The target is the tRNA-binding domain of the phenylalanine--tRNA ligase beta subunit from Trichormus variabilis.

Target sequence: RTWANGVVVGRVLERQPHPNADKLSVCQVDVGATETLNIVCGAPNVRADIYVPVATVGAYLPNIDLKIKPAKLRGVPSQGMICSLKELGLPSEVDGIYIFPQENLPLGSDVR

Starting minibinder: DELLKRLRNDLFYFVIENAPEPSEKDARKIVEKISKYISLDVLENLLYKVIKRAYMLAKRFGVTEKELEEIKKLLEKVIKEVKKEENQ

Here is the predicted structure of the unmutated complex.
Amino acid sequence: RTWANGVVVGRVLERQPHPNADKLSVCQVDVGATETLNIVCGAPNVRADIYVPVATVGAYLPNIDLKIKPAKLRGVPSQGMICSLKELGLPSEVDGIYIFPQENLPLGSDVR
Amino acid sequence: DELLKRLRNDLFYFVIENAPEPSEKDARKIVEKISKYISLDVLENLLYKVIKRAYMLAKRFGVTEKELEEIKKLLEKVIKEVKKEENQ
């Protein structure tokens, strides 16, 4: 069993529709750092004021063999990935990103 | 196997960054980058499997099967063109 490295608790502060893609959202995500992250998300359940697992740049997701790099999705920069349970290697019947049921979680803490 | 992981990552990022409007210029760049660590014959044989795996994640970012098929066809075309240039 291999756990993801570099995945932390974040809070989605704002969500806006992607200017160039109907199914994408542009999110401002607070991970407890000085600056918020701009993250493009394609999940149907993303919304403002949720706590989510965030793979920051440099994180490695072994279940999908993916190293997180800065990327541009349909022309908009993305500085990380908001994860589903499946991407973290956990069983899930939920379609979309994982949303922590708890509130006021310590931002930037390891989600393991 | 480290080379396969690198190939999967390179192609995943190419797919998500280049849909829906892939360019031959960018396709040539990624094919030439990949050719530095695997042969073009190996790439050509693996392309279908790797692209199909990349789609499983890329669809979360709005990539459609149609867009993926267009990217695959473009990469196949470019791989063949680069192979011809190497054999001249």

All the structures and effects we discuss come from computation, not from experiment.

## Design 1

We begin by giving the binder tryptophan in place of Tyr13 and methionine in place of Glu67. Together they are predicted to boost binding. The larger ring still lies against target Leu66, Lys69 and Ala71 and now reaches Ile68, though a hydrogen bond to the Lys69 backbone goes. Met67 gives up a salt bridge to target Arg74, while binder Glu17 gains one to target Lys69. The gains apparently outweigh the losses, and this becomes our incumbent, the design we build on.

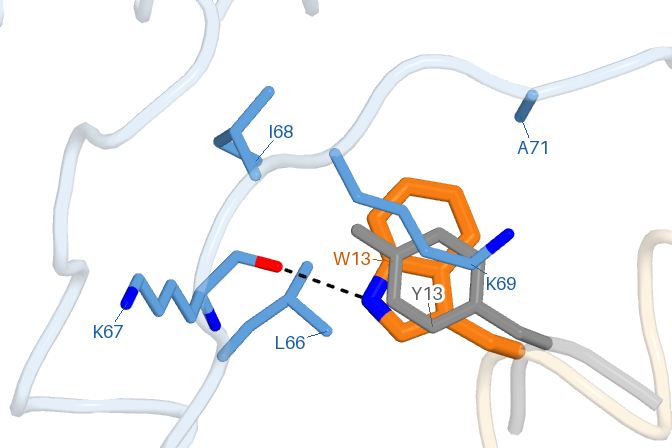
Tryptophan in place of Tyr13 beside target Leu66, Ile68 and Lys69, with the old side chain gray, the new one orange and the target blue. Only one of the repeated predictions is pictured each time, with dashes for its possible hydrogen bonds; a bond that most other predictions lack is treated as absent in the text.

## Design 2

Next come glutamine in place of Lys5, valine in place of Ile30 and lysine in place of Arg60. The prediction is diminished binding. Lys60 keeps the salt bridge to target Glu87 but loses the hydrogen bond to the target's Ile82 backbone, and binder Arg53 loses its bridge to target Asp65. Contacts at positions 5 and 30 are unchanged. The incumbent stays.

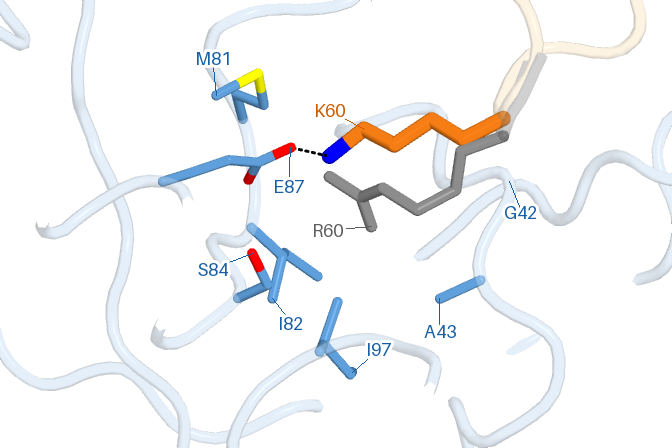
Lysine in place of Arg60, near target Ile82 and Glu87.

## Design 3

Glutamine in place of Lys5 and lysine in place of Arg60, now with aspartate in place of Thr64, are also predicted to diminish binding. Position 64 makes no lasting contact. The same links to target Ile82 and Asp65 disappear, suggesting a shared cause.

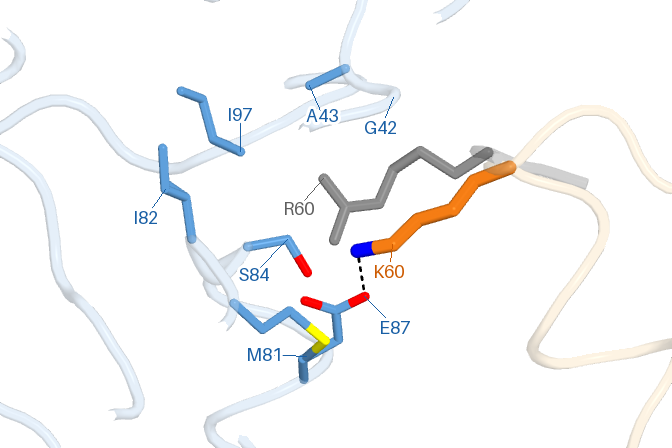
Lysine in place of Arg60, with target Met81, Ile82 and Glu87.

## Design 4

Pair glutamine in place of Lys5 with leucine in place of Val63, and predicted binding diminishes. Gln5 adds hydrogen bonds to target Tyr60 and Asp65, while Leu63, like valine, only grazes target Arg74. But binder Arg53 again loses its bridge to Asp65, which may matter more.

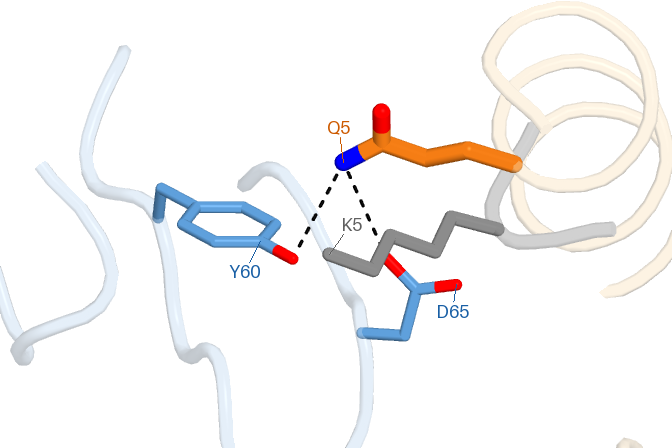
Glutamine in place of Lys5, beside target Tyr60 and Asp65.

## Design 5

Here we have tyrosine in place of Lys5, threonine in place of Arg8 and aspartate in place of Gly62, a set predicted to diminish binding. Tyr5 reaches target Tyr60, and Asp62 forms a salt bridge with target Arg74. The short, neutral Thr8, however, loses arginine's bridge to target Asp65, plausibly the greater cost.

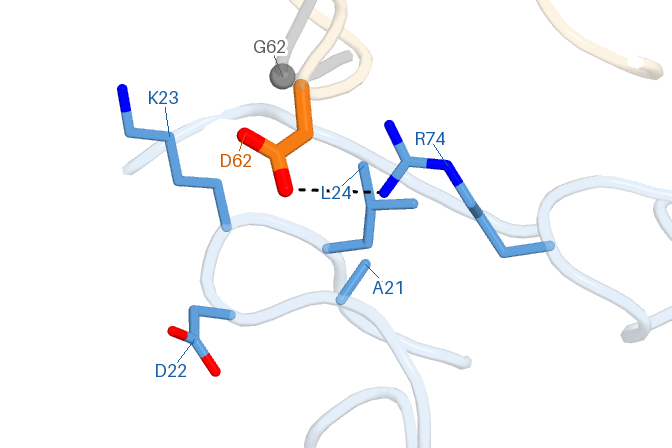
Aspartate in place of Gly62, near target Lys23, Leu24 and Arg74.

## Design 6

With serine in place of Arg8, tyrosine in place of Trp13 and glutamate in place of Thr64, binding is predicted to diminish. Ser8 lets go of target Asp65, and Tyr13 no longer reaches target Ile68. Either loss could contribute, and Glu64 adds no contact in return.

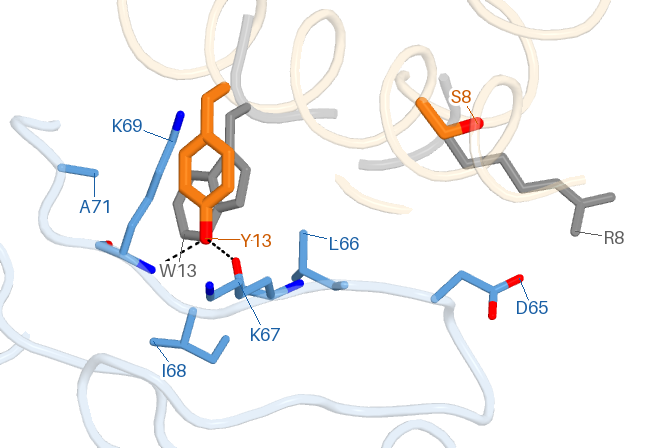
Tyrosine in place of Trp13 and serine in place of Arg8, along target Asp65 to Lys69.

## Design 7

Now take histidine in place of Phe12, tyrosine in place of Phe61 and serine in place of Gly62. Predicted binding is essentially unchanged. His12 stays against target Leu66 and adds a hydrogen bond to the target's Ile64 backbone. Tyr61 keeps target Leu73 but leaves Leu24 and Met81, and Ser62 preserves the backbone bond to target Arg74. Gains and losses seem to cancel, so we keep the incumbent.

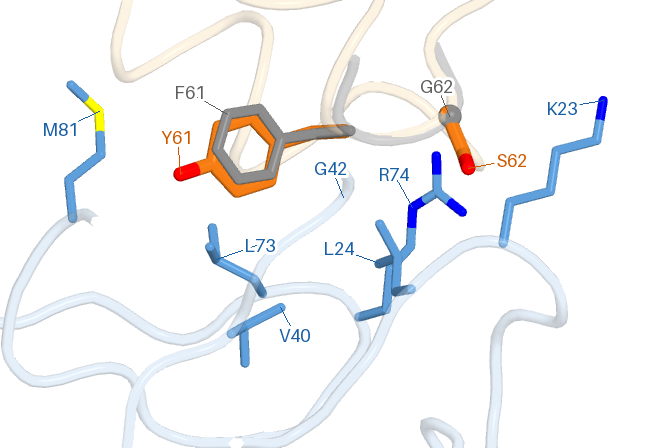
Tyrosine in place of Phe61 and serine in place of Gly62, near target Leu24, Leu73, Arg74 and Met81.

## Design 8

Glutamine in place of Arg8 and lysine in place of Arg60 are predicted to diminish binding. Neutral Gln8 cannot form a salt bridge with target Asp65, and Lys60 again misses the target's Ile82 backbone. We cannot separate the two effects.

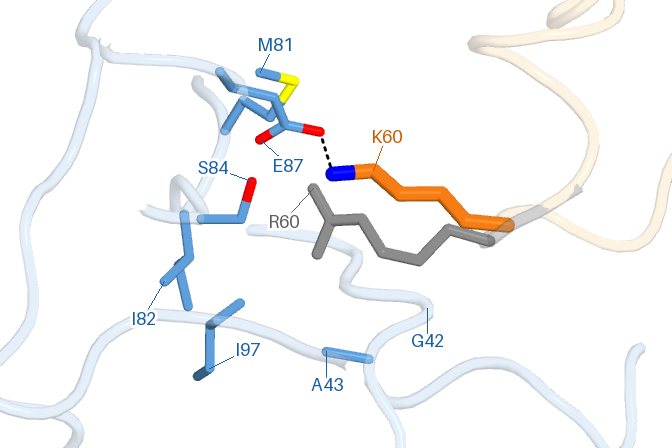
Lysine in place of Arg60, among target Gly42, Ile82 and Glu87.

## Design 9

Valine in place of Ile16 and leucine in place of Ala19 leave predicted binding about level. Val16 still touches target Leu73, while position 19 trades a backbone hydrogen bond to target Arg74 for packing against it. Neither substitution is carried forward.

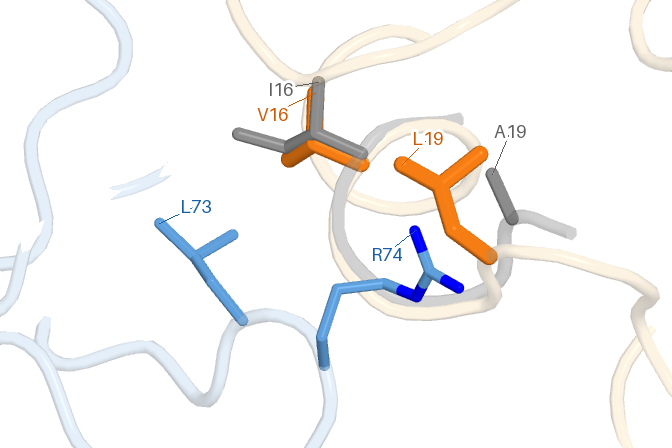
Valine in place of Ile16 and leucine in place of Ala19, beside target Leu73 and Arg74.

## Design 10

What about asparagine in place of Phe12, lysine in place of Glu17 and glutamate in place of Arg60? They are predicted to diminish binding. Both charge reversals turn salt bridges into likely repulsion: Lys17 sits near target Lys69, and Glu60 near target Glu87. Asn12 also gives up hydrophobic contact with target Leu66, and binder Arg53 loses its bridge to target Asp65.

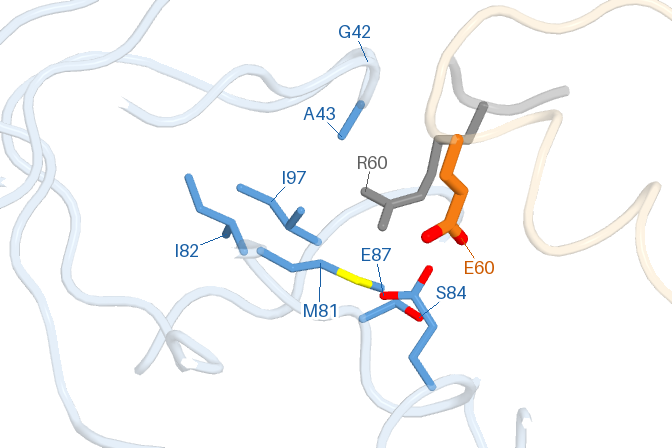
Glutamate in place of Arg60, near target Gly42 and Glu87.

## Design 11

Proline in place of Asn9, glutamine in place of Glu17 and methionine in place of Phe61 are predicted to diminish binding sharply. The binder cannot be placed reliably, so we have no new contacts to read. Asn9 had bonded to the target's Lys67 backbone, and proline may both remove that bond and distort the first helix. Glu17's charge and Phe61's ring are gone too.

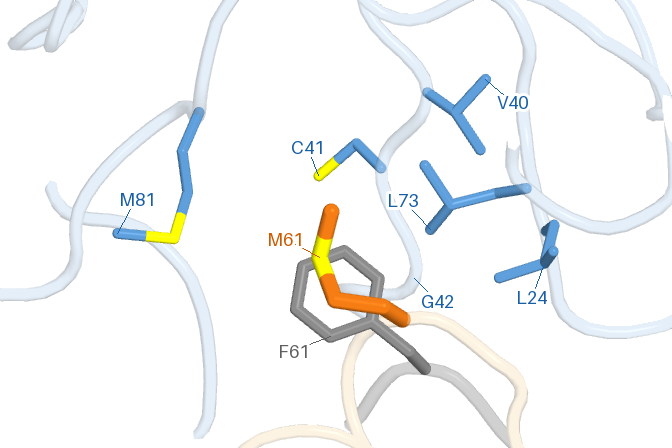
Methionine in place of Phe61, with target Leu24, Leu73 and Met81.

## Design 12

With phenylalanine in place of Asn9, valine in place of Ile16 and lysine in place of Glu17, predicted binding diminishes greatly. Again no trustworthy arrangement emerges. This design and the previous one both replace Asn9 and Glu17, hinting that their hydrogen bonds to the target backbone help position the helix.

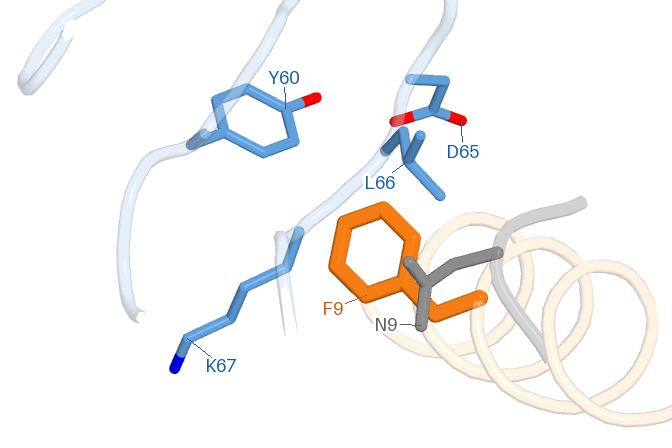
Phenylalanine in place of Asn9, near target Asp65, Leu66 and Lys67.

## Design 13

Next are glutamine in place of Lys5, isoleucine in place of Val15 and arginine in place of Glu70. The prediction is a boost in binding. Position 5 shifts from target Asp65 to Tyr60, which glutamine both rests against and hydrogen-bonds. Binder Arg53 gains contact with target Ile64 and, unlike in earlier Gln5 designs, keeps its salt bridge, although binder Glu17 loses its own. Positions 15 and 70 have no stable contact with the target, so their role is unexplained. All three substitutions enter the incumbent.

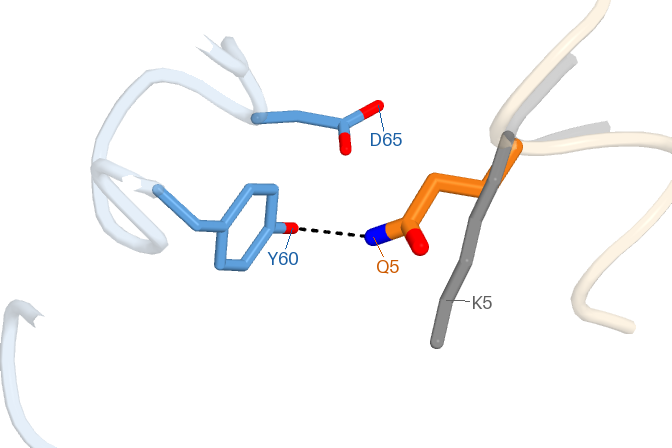
Glutamine in place of Lys5 beside target Tyr60 and Asp65, with the old binder overlaid on the new pose.

## Design 14

Lysine in place of Arg60, leucine in place of Val63 and glutamate in place of Met67 are predicted to boost binding. Glu67 restores the original salt bridge to target Arg74, which Leu63 merely brushes. This time Lys60 holds on to target Ile82 as well as Gly42 and Glu87, and adds contact with Met81, so lysine's value seems to depend on its surroundings. This is the new incumbent.

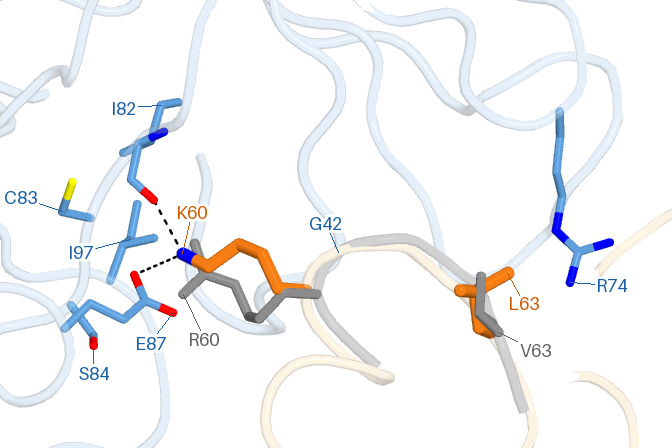
Lysine in place of Arg60 and leucine in place of Val63, with target Arg74, Ile82 and Glu87.

## Design 15

Put glutamate in place of Pro20, alanine in place of Leu57 and alanine in place of Glu67, and binding is predicted to diminish. Glu20 still meets target Arg74, so the small alanines are likelier causes: Ala57 falls short of target Ile64 and Glu87, and Ala67 drops the bridge to Arg74. Binder Gly62 also loses its bond to that arginine.

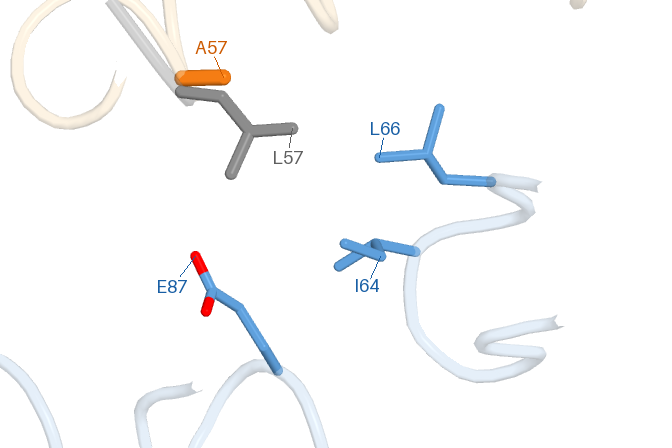
Alanine in place of Leu57, near target Ile64, Leu66 and Glu87.

## Design 16

Alanine in place of Glu17 and alanine in place of Glu67 are predicted to diminish binding. Ala17 loses contact with target Ala71 and the hydrogen bond to the target's Lys72 backbone, while Ala67 cannot pair with target Arg74. Both losses may count, and the incumbent stands.

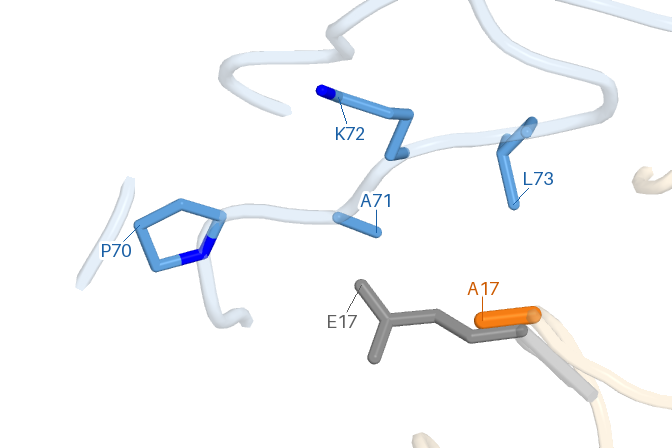
Alanine in place of Glu17, beside target Ala71 and Lys72.

## What the predictions favor

The best overall is design 14, predicted to bind far better than the start. It carries Gln5, Trp13, Ile15, Lys60, Leu63 and Arg70, with Glu67 restored.

Final sequence: DELLQRLRNDLFWFIIENAPEPSEKDARKIVEKISKYISLDVLENLLYKVIKRAYMLAKKFGLTEKELERIKKLLEKVIKEVKKEENQ

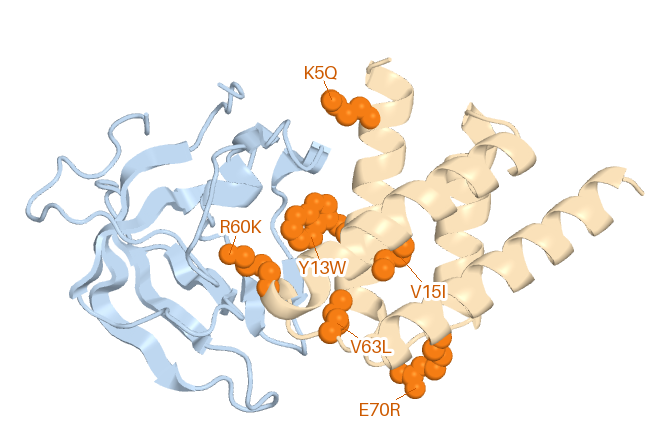
The final complex, with the target pale blue, the binder pale orange and side chains that differ from the start as orange spheres.

Because substitutions always come in groups, our lessons are inferences. Along the binder's first helix, the predictions favor a large aromatic at 13 against target Leu66 and Ile68, a ring at 12, and Asn9 and Glu17 bonding to the target backbone. Hydrophobic Leu57 and an aromatic at 61 cover target Ile64 and Leu73.

Around that packing they favor complementary charges: arginines at 8 and 53 for target Asp65, glutamate at 67 for target Arg74, and at 60 a positive side chain that reaches both target Glu87 and the Ile82 backbone. They disfavor reversing the charges at 17 and 60, neutralizing position 8, trimming contact residues to alanine and, above all, putting proline or a bulky ring at 9 while also replacing Glu17.